Side-chain changes in a minibinder designed against TsaE

The target is the bacterial tRNA threonylcarbamoyladenosine biosynthesis protein TsaE: MTITTHSAEKTKRVAADLAKTLRGGEVIALEGELGAGKTTFTQGLCEALGVTDTVTSPTFAIMNVYQGRFRVVHLDVYRLKSTREIAMLGLEDYLGAKDTVTLIEWPGAVDGVEWKPNATVRLASLSATDRTIEIDYGNGGRAVSTDDGDDGGTDALA

The starting binder is a 79-residue helical protein: GLTEEEKRRLALLEFAKKKLKEVTEENIKKIIKEIAKEVKKLGFMNETTMKINVAILVNKFDFEELVEFIKDLIESLEQ

Structure prediction before any mutation:
Amino acid sequence: MTITTHSAEKTKRVAADLAKTLRGGEVIALEGELGAGKTTFTQGLCEALGVTDTVTSPTFAIMNVYQGRFRVVHLDVYRLKSTREIAMLGLEDYLGAKDTVTLIEWPGAVDGVEWKPNATVRLASLSATDRTIEIDYGNGGRAVSTDDGDDGGTDALA
Amino acid sequence: GLTEEEKRRLALLEFAKKKLKEVTEENIKKIIKEIAKEVKKLGFMNETTMKINVAILVNKFDFEELVEFIKDLIESLEQ
Repeated sequence: MTITTHSAEKTKRVAADLAKTLRGGEVIALEGELGAGKTTFTQGLCEALGVTDTVTSPTFAIMNVYQGRFRVVHLDVYRLKSTREIAMLGLEDYLGAKDTVTLIEWPGAVDGVEWKPNATVRLASLSATDRTIEIDYGNGGRAVSTDDGDDGGTDALA
Repeated sequence: GLTEEEKRRLALLEFAKKKLKEVTEENIKKIIKEIAKEVKKLGFMNETTMKINVAILVNKFDFEELVEFIKDLIESLEQ
């Protein structure tokens, strides 16, 4: 799905529509160059989830943590320099947790790390005011485990 | 004139630079806690974010990684 937006307000509305689809446990990758609207999108998503804290870039922290309808964890993998640093975050405690939605600003590749996000949001600037937003729902990613139990088992081999 | 956010960024930059000059192997964890508290005080992160980040930094990062974290913060503030 690809949408063109002409304002920050419209970008936030696209994020709010994505928020309506969230059931908890999703990992959402944010891709795009600096200035492409990643922070605006994150603000819109958090607002739609009922977050009342000021939503800022994760520049000042390894990860930002907010609370709305879900706990929102927002991190920027560009700041992490190795697989070791990423592993040290203990992300497995957050990824897939049913009370948590994780937003990862992801460069596409980090040496030795592959995550299968539930959705990838790709933002690009067309002009000073216009952005494109492409939302790609994962093809080979595991479905978020749903419904009845906290089975926690996500070891679905394809 | 500077905006309120620009004033806060400069205040944090000066604080972080001062703290980096004071760093030793013995005090690094204390300095990390002081910087995190200042970041929160200046409105750049909430208390939950501060607590989680301090726990990760203090318990999982070594001295060199913690010094690098402070340097990266300073670089970010300088743009």

The site on the target comprises a loop running through Thr56, Pro58, Thr59, Phe60, Ala61 and Ile62, the strand that follows it (Met63 to Tyr66), and nearby helical residues including Arg79, Glu85 and Met88. All structures and outcomes here come from structure prediction, with nothing measured in the laboratory. Each candidate is built from, and compared with, the best design so far, called the reference. Changed residues always belong to the binder.

The first candidate changes Leu57 to His in helix 3 and Asp62 to Asn in the following loop, and predicted binding is essentially unchanged. His57 keeps the leucine's contact with target Ile62 and also reaches target Phe60, while Asn62 gives up a marginal contact with target Arg84. The reference stays as it is.

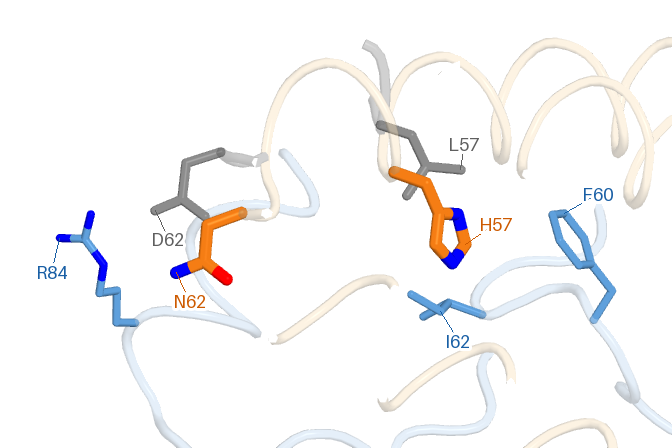
Leu57 to His and Asp62 to Asn near target Phe60, Ile62 and Arg84, with old side chains gray, new ones orange and target residues blue. These views use one predicted model apiece and draw its polar contacts as dashes; the text counts only contacts that most of the models share.

Changing loop residue Asn46 to Trp and helix 4 residue Phe69 to Asp is predicted to destabilize the complex greatly. Asn46 hydrogen bonds to target Asp53 and the backbone of target Val65, and Phe69 rests on target Ile62. The candidate has no reliable binding geometry, and either the lost amide or the charge beside a hydrophobic residue could be responsible.

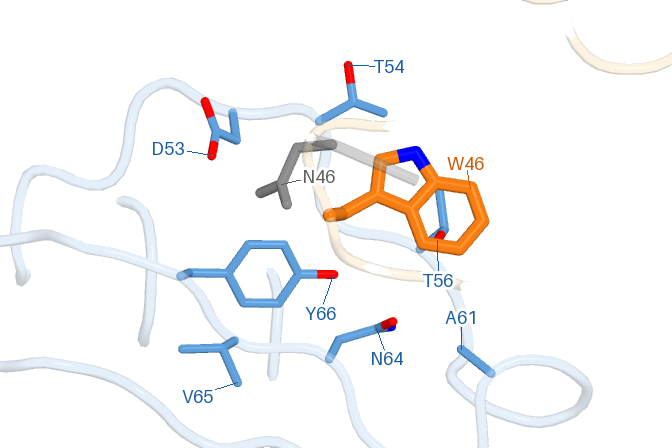
Asn46 to Trp near target Asp53, Thr56 and Val65.

With Asn53 to Leu in helix 3, the binder is predicted to bind much worse. Asn53 lies against target Ala61 and hydrogen bonds to the backbone of target Ile62 and Met63. Leucine is similar in size but cannot form these bonds, which probably explains why the model no longer places the binder with confidence.

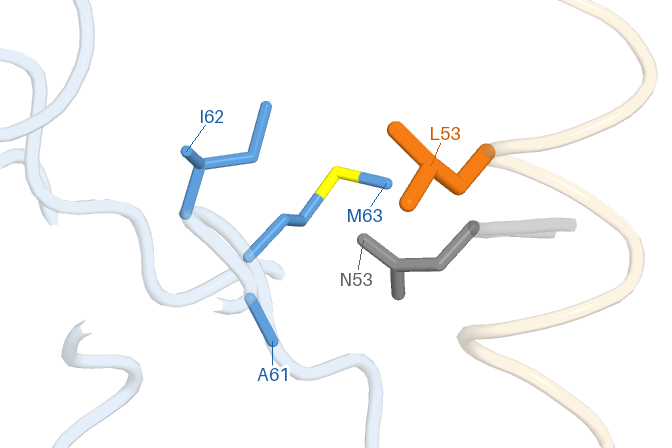
Asn53 to Leu beside target Ala61, Ile62 and Met63.

Asn53 to Phe, combined with Leu73 to Val in helix 4, is also predicted to bind much worse. Phenylalanine has no amide to offer the target backbone, and valine shortens a side chain that touches target Phe60. No dependable complex emerges, and the two effects cannot be separated.

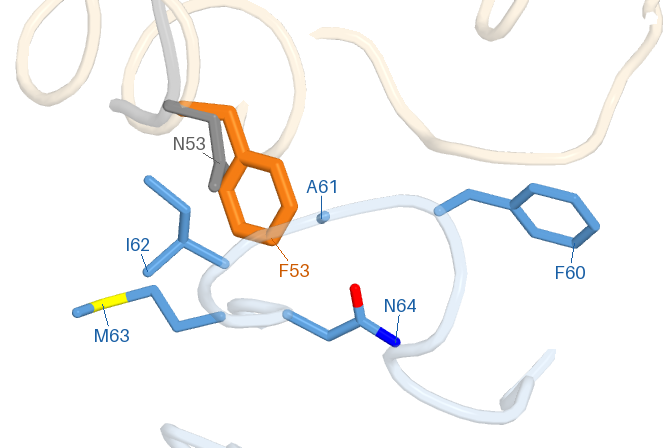
Asn53 to Phe, overlaid on the reference pose, near target Phe60 to Asn64.

Leu57 to Arg, in helix 3, is predicted to destabilize the complex severely. The leucine covers target Ile62, whereas the candidate's position is left uncertain. Since histidine is tolerated in the first candidate, the difficulty is probably arginine's length and charge, and not polarity as such.

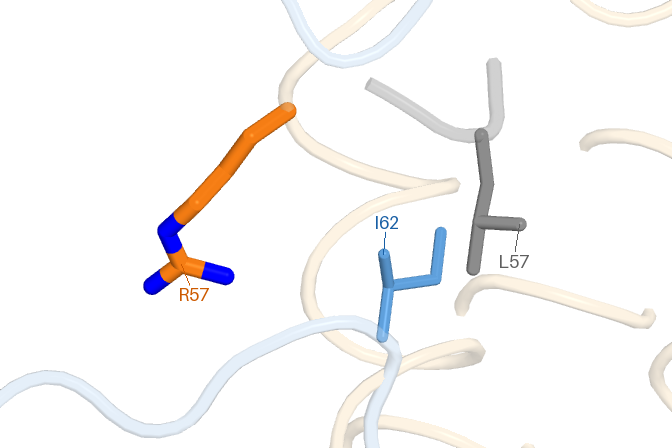
Leu57 to Arg, overlaid on the reference pose, beside target Ile62.

Leu73 to Phe, in helix 4, is predicted to stabilize the complex. The leucine touches only target Phe60, while the ring reaches target Thr59 as well. Binder Ile32 and Ile70 also come against target Phe60, and binder Phe69 against target Ala61, suggesting that the larger aromatic group completes a snug pocket around the loop. This candidate becomes the reference.

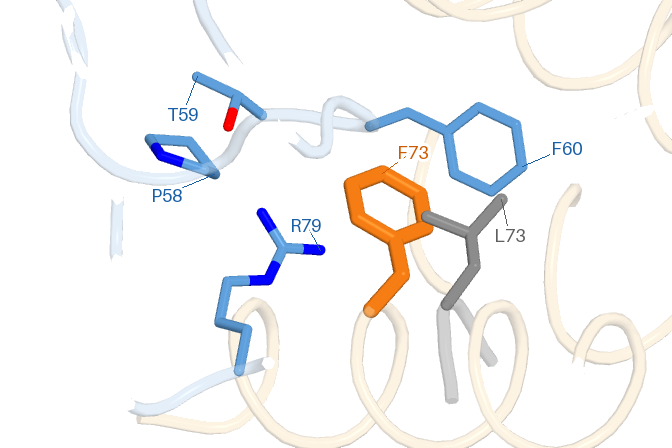
Leu73 to Phe near target Pro58, Thr59, Phe60 and Arg79.

Much worse binding is predicted for Ala36 to Val in helix 2 together with Thr49 to His in helix 3. Ala36 sits against target Phe60, and Thr49 touches target Asn64 while hydrogen bonding to the backbone of target Val65. Both replacements are bulkier, so crowding at either position could account for the lack of a convincing complex.

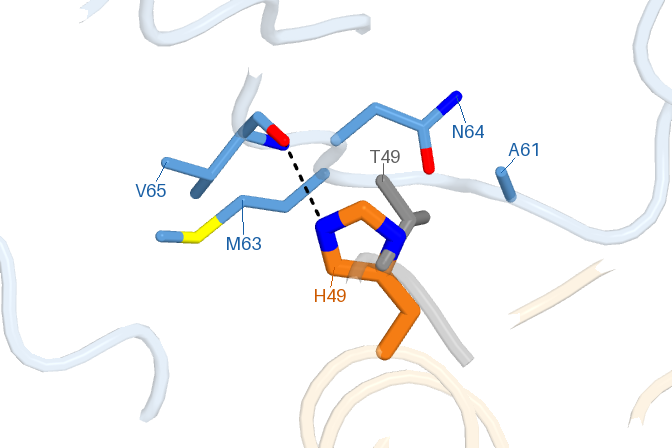
Thr49 to His near target Ala61, Met63, Asn64 and Val65.

Glu65 to Tyr with Ile70 to Lys, both in helix 4, is predicted to destabilize the complex strongly. Glu65 forms a salt bridge with target Arg84 but lies near the like charge of target Glu85, and Ile70 lines the pocket for target Phe60. The candidate cannot be placed reliably. A charge in that hydrophobic pocket is a plausible cause, though this pair alone does not establish it.

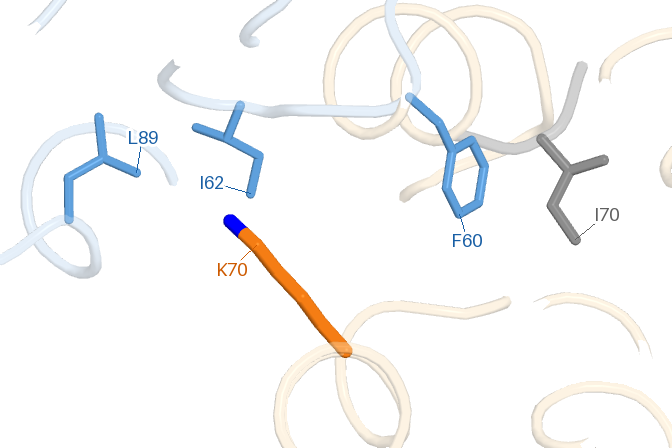
Ile70 to Lys, overlaid on the reference pose, near target Phe60, Ile62 and Leu89.

After Val39 to Thr in helix 2, the binder is predicted to bind better. Threonine has nearly the shape of valine and keeps its contact with target Phe60, while binder Ser76 newly meets target Pro58. The new hydroxyl shows no hydrogen bond to the target, so the contacts do not fully explain the gain. Thr39 is carried forward.

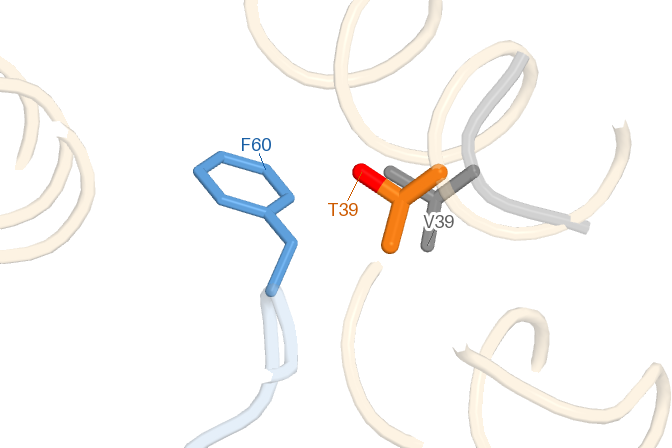
Val39 to Thr beside target Phe60.

Phe44 to Ser, in the loop after helix 2, together with Glu65 to Tyr in helix 4, is predicted to stabilize the complex. Phe44 rests on target Thr56, whereas Ser44 makes a backbone hydrogen bond to it. Tyr65 gives up the salt bridge, but hydrogen bonds to the backbone of target Arg79 and lies against target Glu85 without charge repulsion. Binder Phe73 also reaches target Pro58. Neither change can be credited alone, and both enter the reference. That Tyr65 is accommodated here points to Lys70 as the likelier liability in the earlier pair.

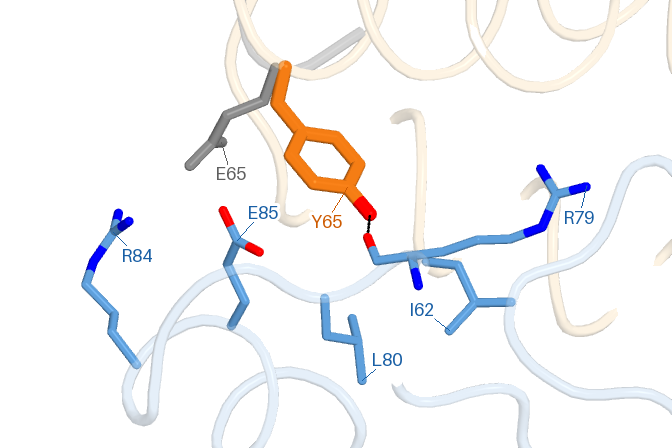
Glu65 to Tyr near target Arg79, Arg84 and Glu85.

A candidate with Thr49 to Asn and Asn53 to Tyr, both in helix 3, is predicted to bind far worse. The original residues both hydrogen bond to the target backbone, Thr49 at Val65 and Asn53 at Ile62 and Met63. The model finds no trustworthy arrangement without them, consistent with the other replacements of Asn53, although Asn49 may contribute.

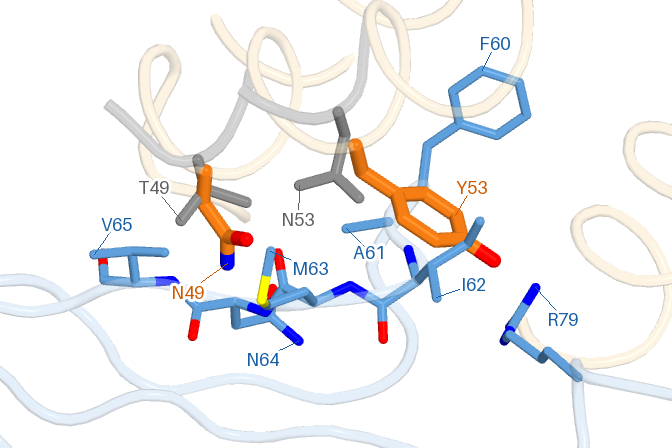
Asn53 to Tyr and Thr49 to Asn, overlaid on the reference pose, along target Phe60 to Val65.

Thr49 to Asp, on its own, is predicted to destabilize the complex markedly. Asp49 keeps the threonine's contact with target Asn64 and its bond to the target Val65 backbone, and even adds a hydrogen bond to Asn64. However, binder Asn46 loses its bonds to target Asp53 and Val65. The carboxylate appears to disturb this neighboring network, at a cost that new contacts elsewhere do not repay.

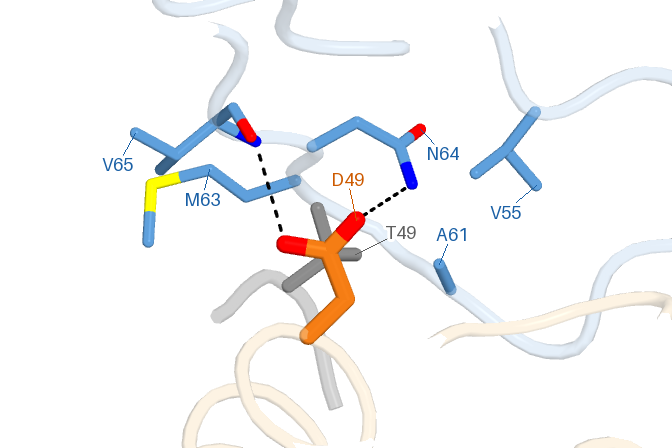
Thr49 to Asp near target Met63, Asn64 and Val65.

For Ile35 to Trp in helix 2, predicted binding is much worse. Both side chains touch target Phe60, but with tryptophan that ring parts from binder Ile32, Ala36 and Met45 and meets binder Leu12 and Ser44. The large indole probably displaces it from its seat in the pocket.

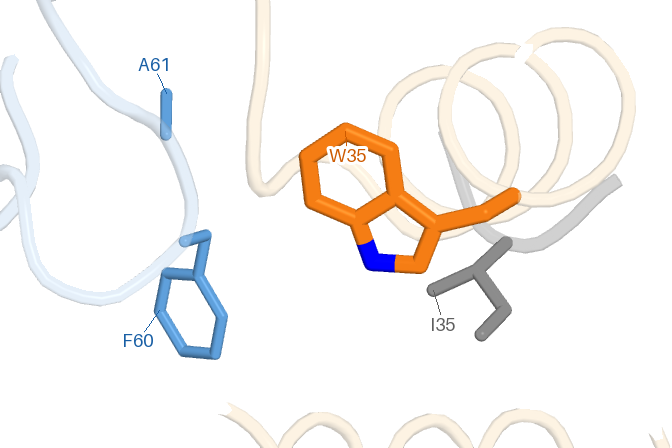
Ile35 to Trp beside target Phe60 and Ala61.

Ile32 to Asn, also in helix 2, is predicted to destabilize the complex substantially. Ile32 forms part of the hydrophobic wall around target Phe60, and an amide is presumably a poor substitute there. The candidate has no well-defined binding position.

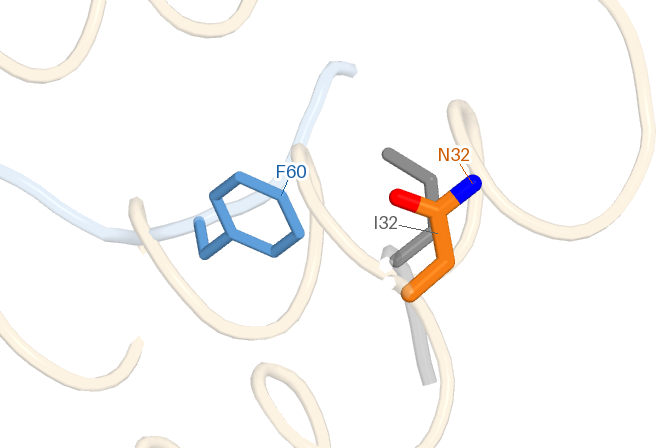
Ile32 to Asn, overlaid on the reference pose, beside target Phe60.

Changing loop residue Phe61 to Gln and C-terminal Gln79 to Ser gives a binder that is predicted to bind much worse. Phe61 spans target Ile62, Glu85 and Met88, while Gln79 only grazes target Leu34. Neither replacement holds a lasting contact, and binder Lys60 loses its hydrogen bond to the backbone of target Met88. Removal of the aromatic ring is the likelier cause, though it is not tested separately.

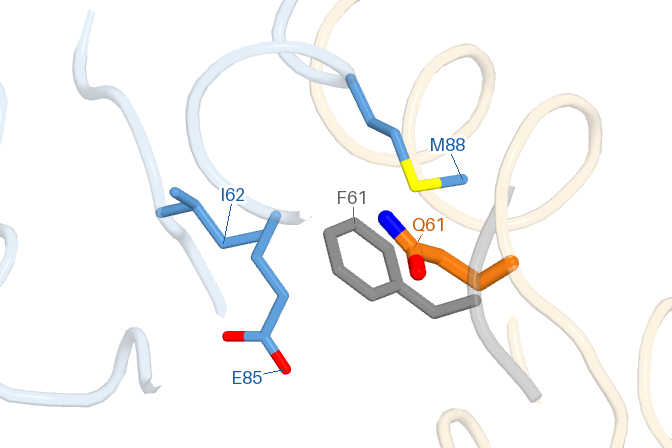
Phe61 to Gln near target Ile62, Glu85 and Met88.

Ile52 to Gly with Leu57 to Val, both in helix 3, is predicted to destabilize the complex greatly. Ile52 covers target Val65 and Leu57 covers target Ile62. Both changes remove hydrophobic surface, and glycine may also loosen the helix, so either could explain why no credible complex is found.

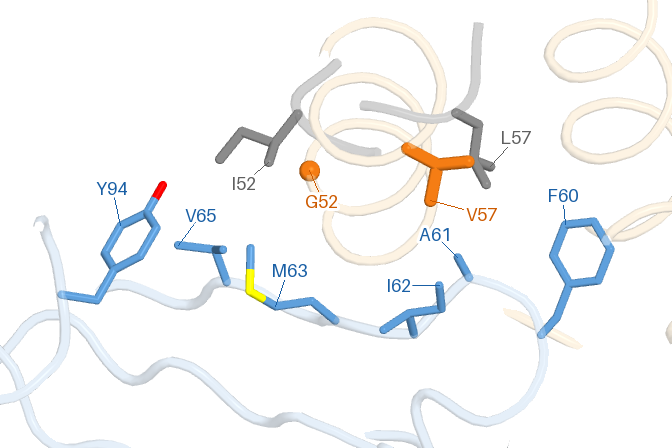
Leu57 to Val and Ile52 to Gly near target Ile62, Met63 and Val65.

The best design carries Val39 to Thr, Phe44 to Ser, Glu65 to Tyr and Leu73 to Phe. It has a confidently modelled interface and is predicted to bind much better than the starting binder.

Its sequence is: GLTEEEKRRLALLEFAKKKLKEVTEENIKKIIKEIAKETKKLGSMNETTMKINVAILVNKFDFEYLVEFIKDFIESLEQ

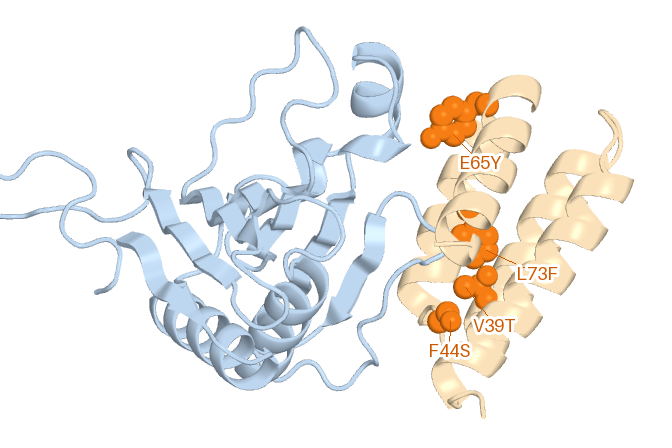
The final complex, with the target pale blue, the binder pale orange and side chains that differ from the start as orange spheres.

The predictions favor a closely fitted, mostly hydrophobic pocket for target Phe60, built from binder Ile32, Ile35, Ala36, Met45, Phe69 and Ile70, with threonine at position 39 and phenylalanine at 73. Along the target backbone from Ile62 to Val65, they favor compact, neutral hydrogen-bonding side chains, namely binder Asn46, Thr49 and Asn53. Binder Ile52, Leu57 and Phe61 supply hydrophobic cover for target Val65, Ile62 and Met88, and Ser44 and Tyr65 are favored as a pair. The changes to avoid, on these predictions, are excess bulk at position 35, a polar group at 32, an acid at 49, a nonpolar or aromatic residue at 53, arginine at 57 and, less certainly, a charge at 69 or 70 or loss of the ring at 61.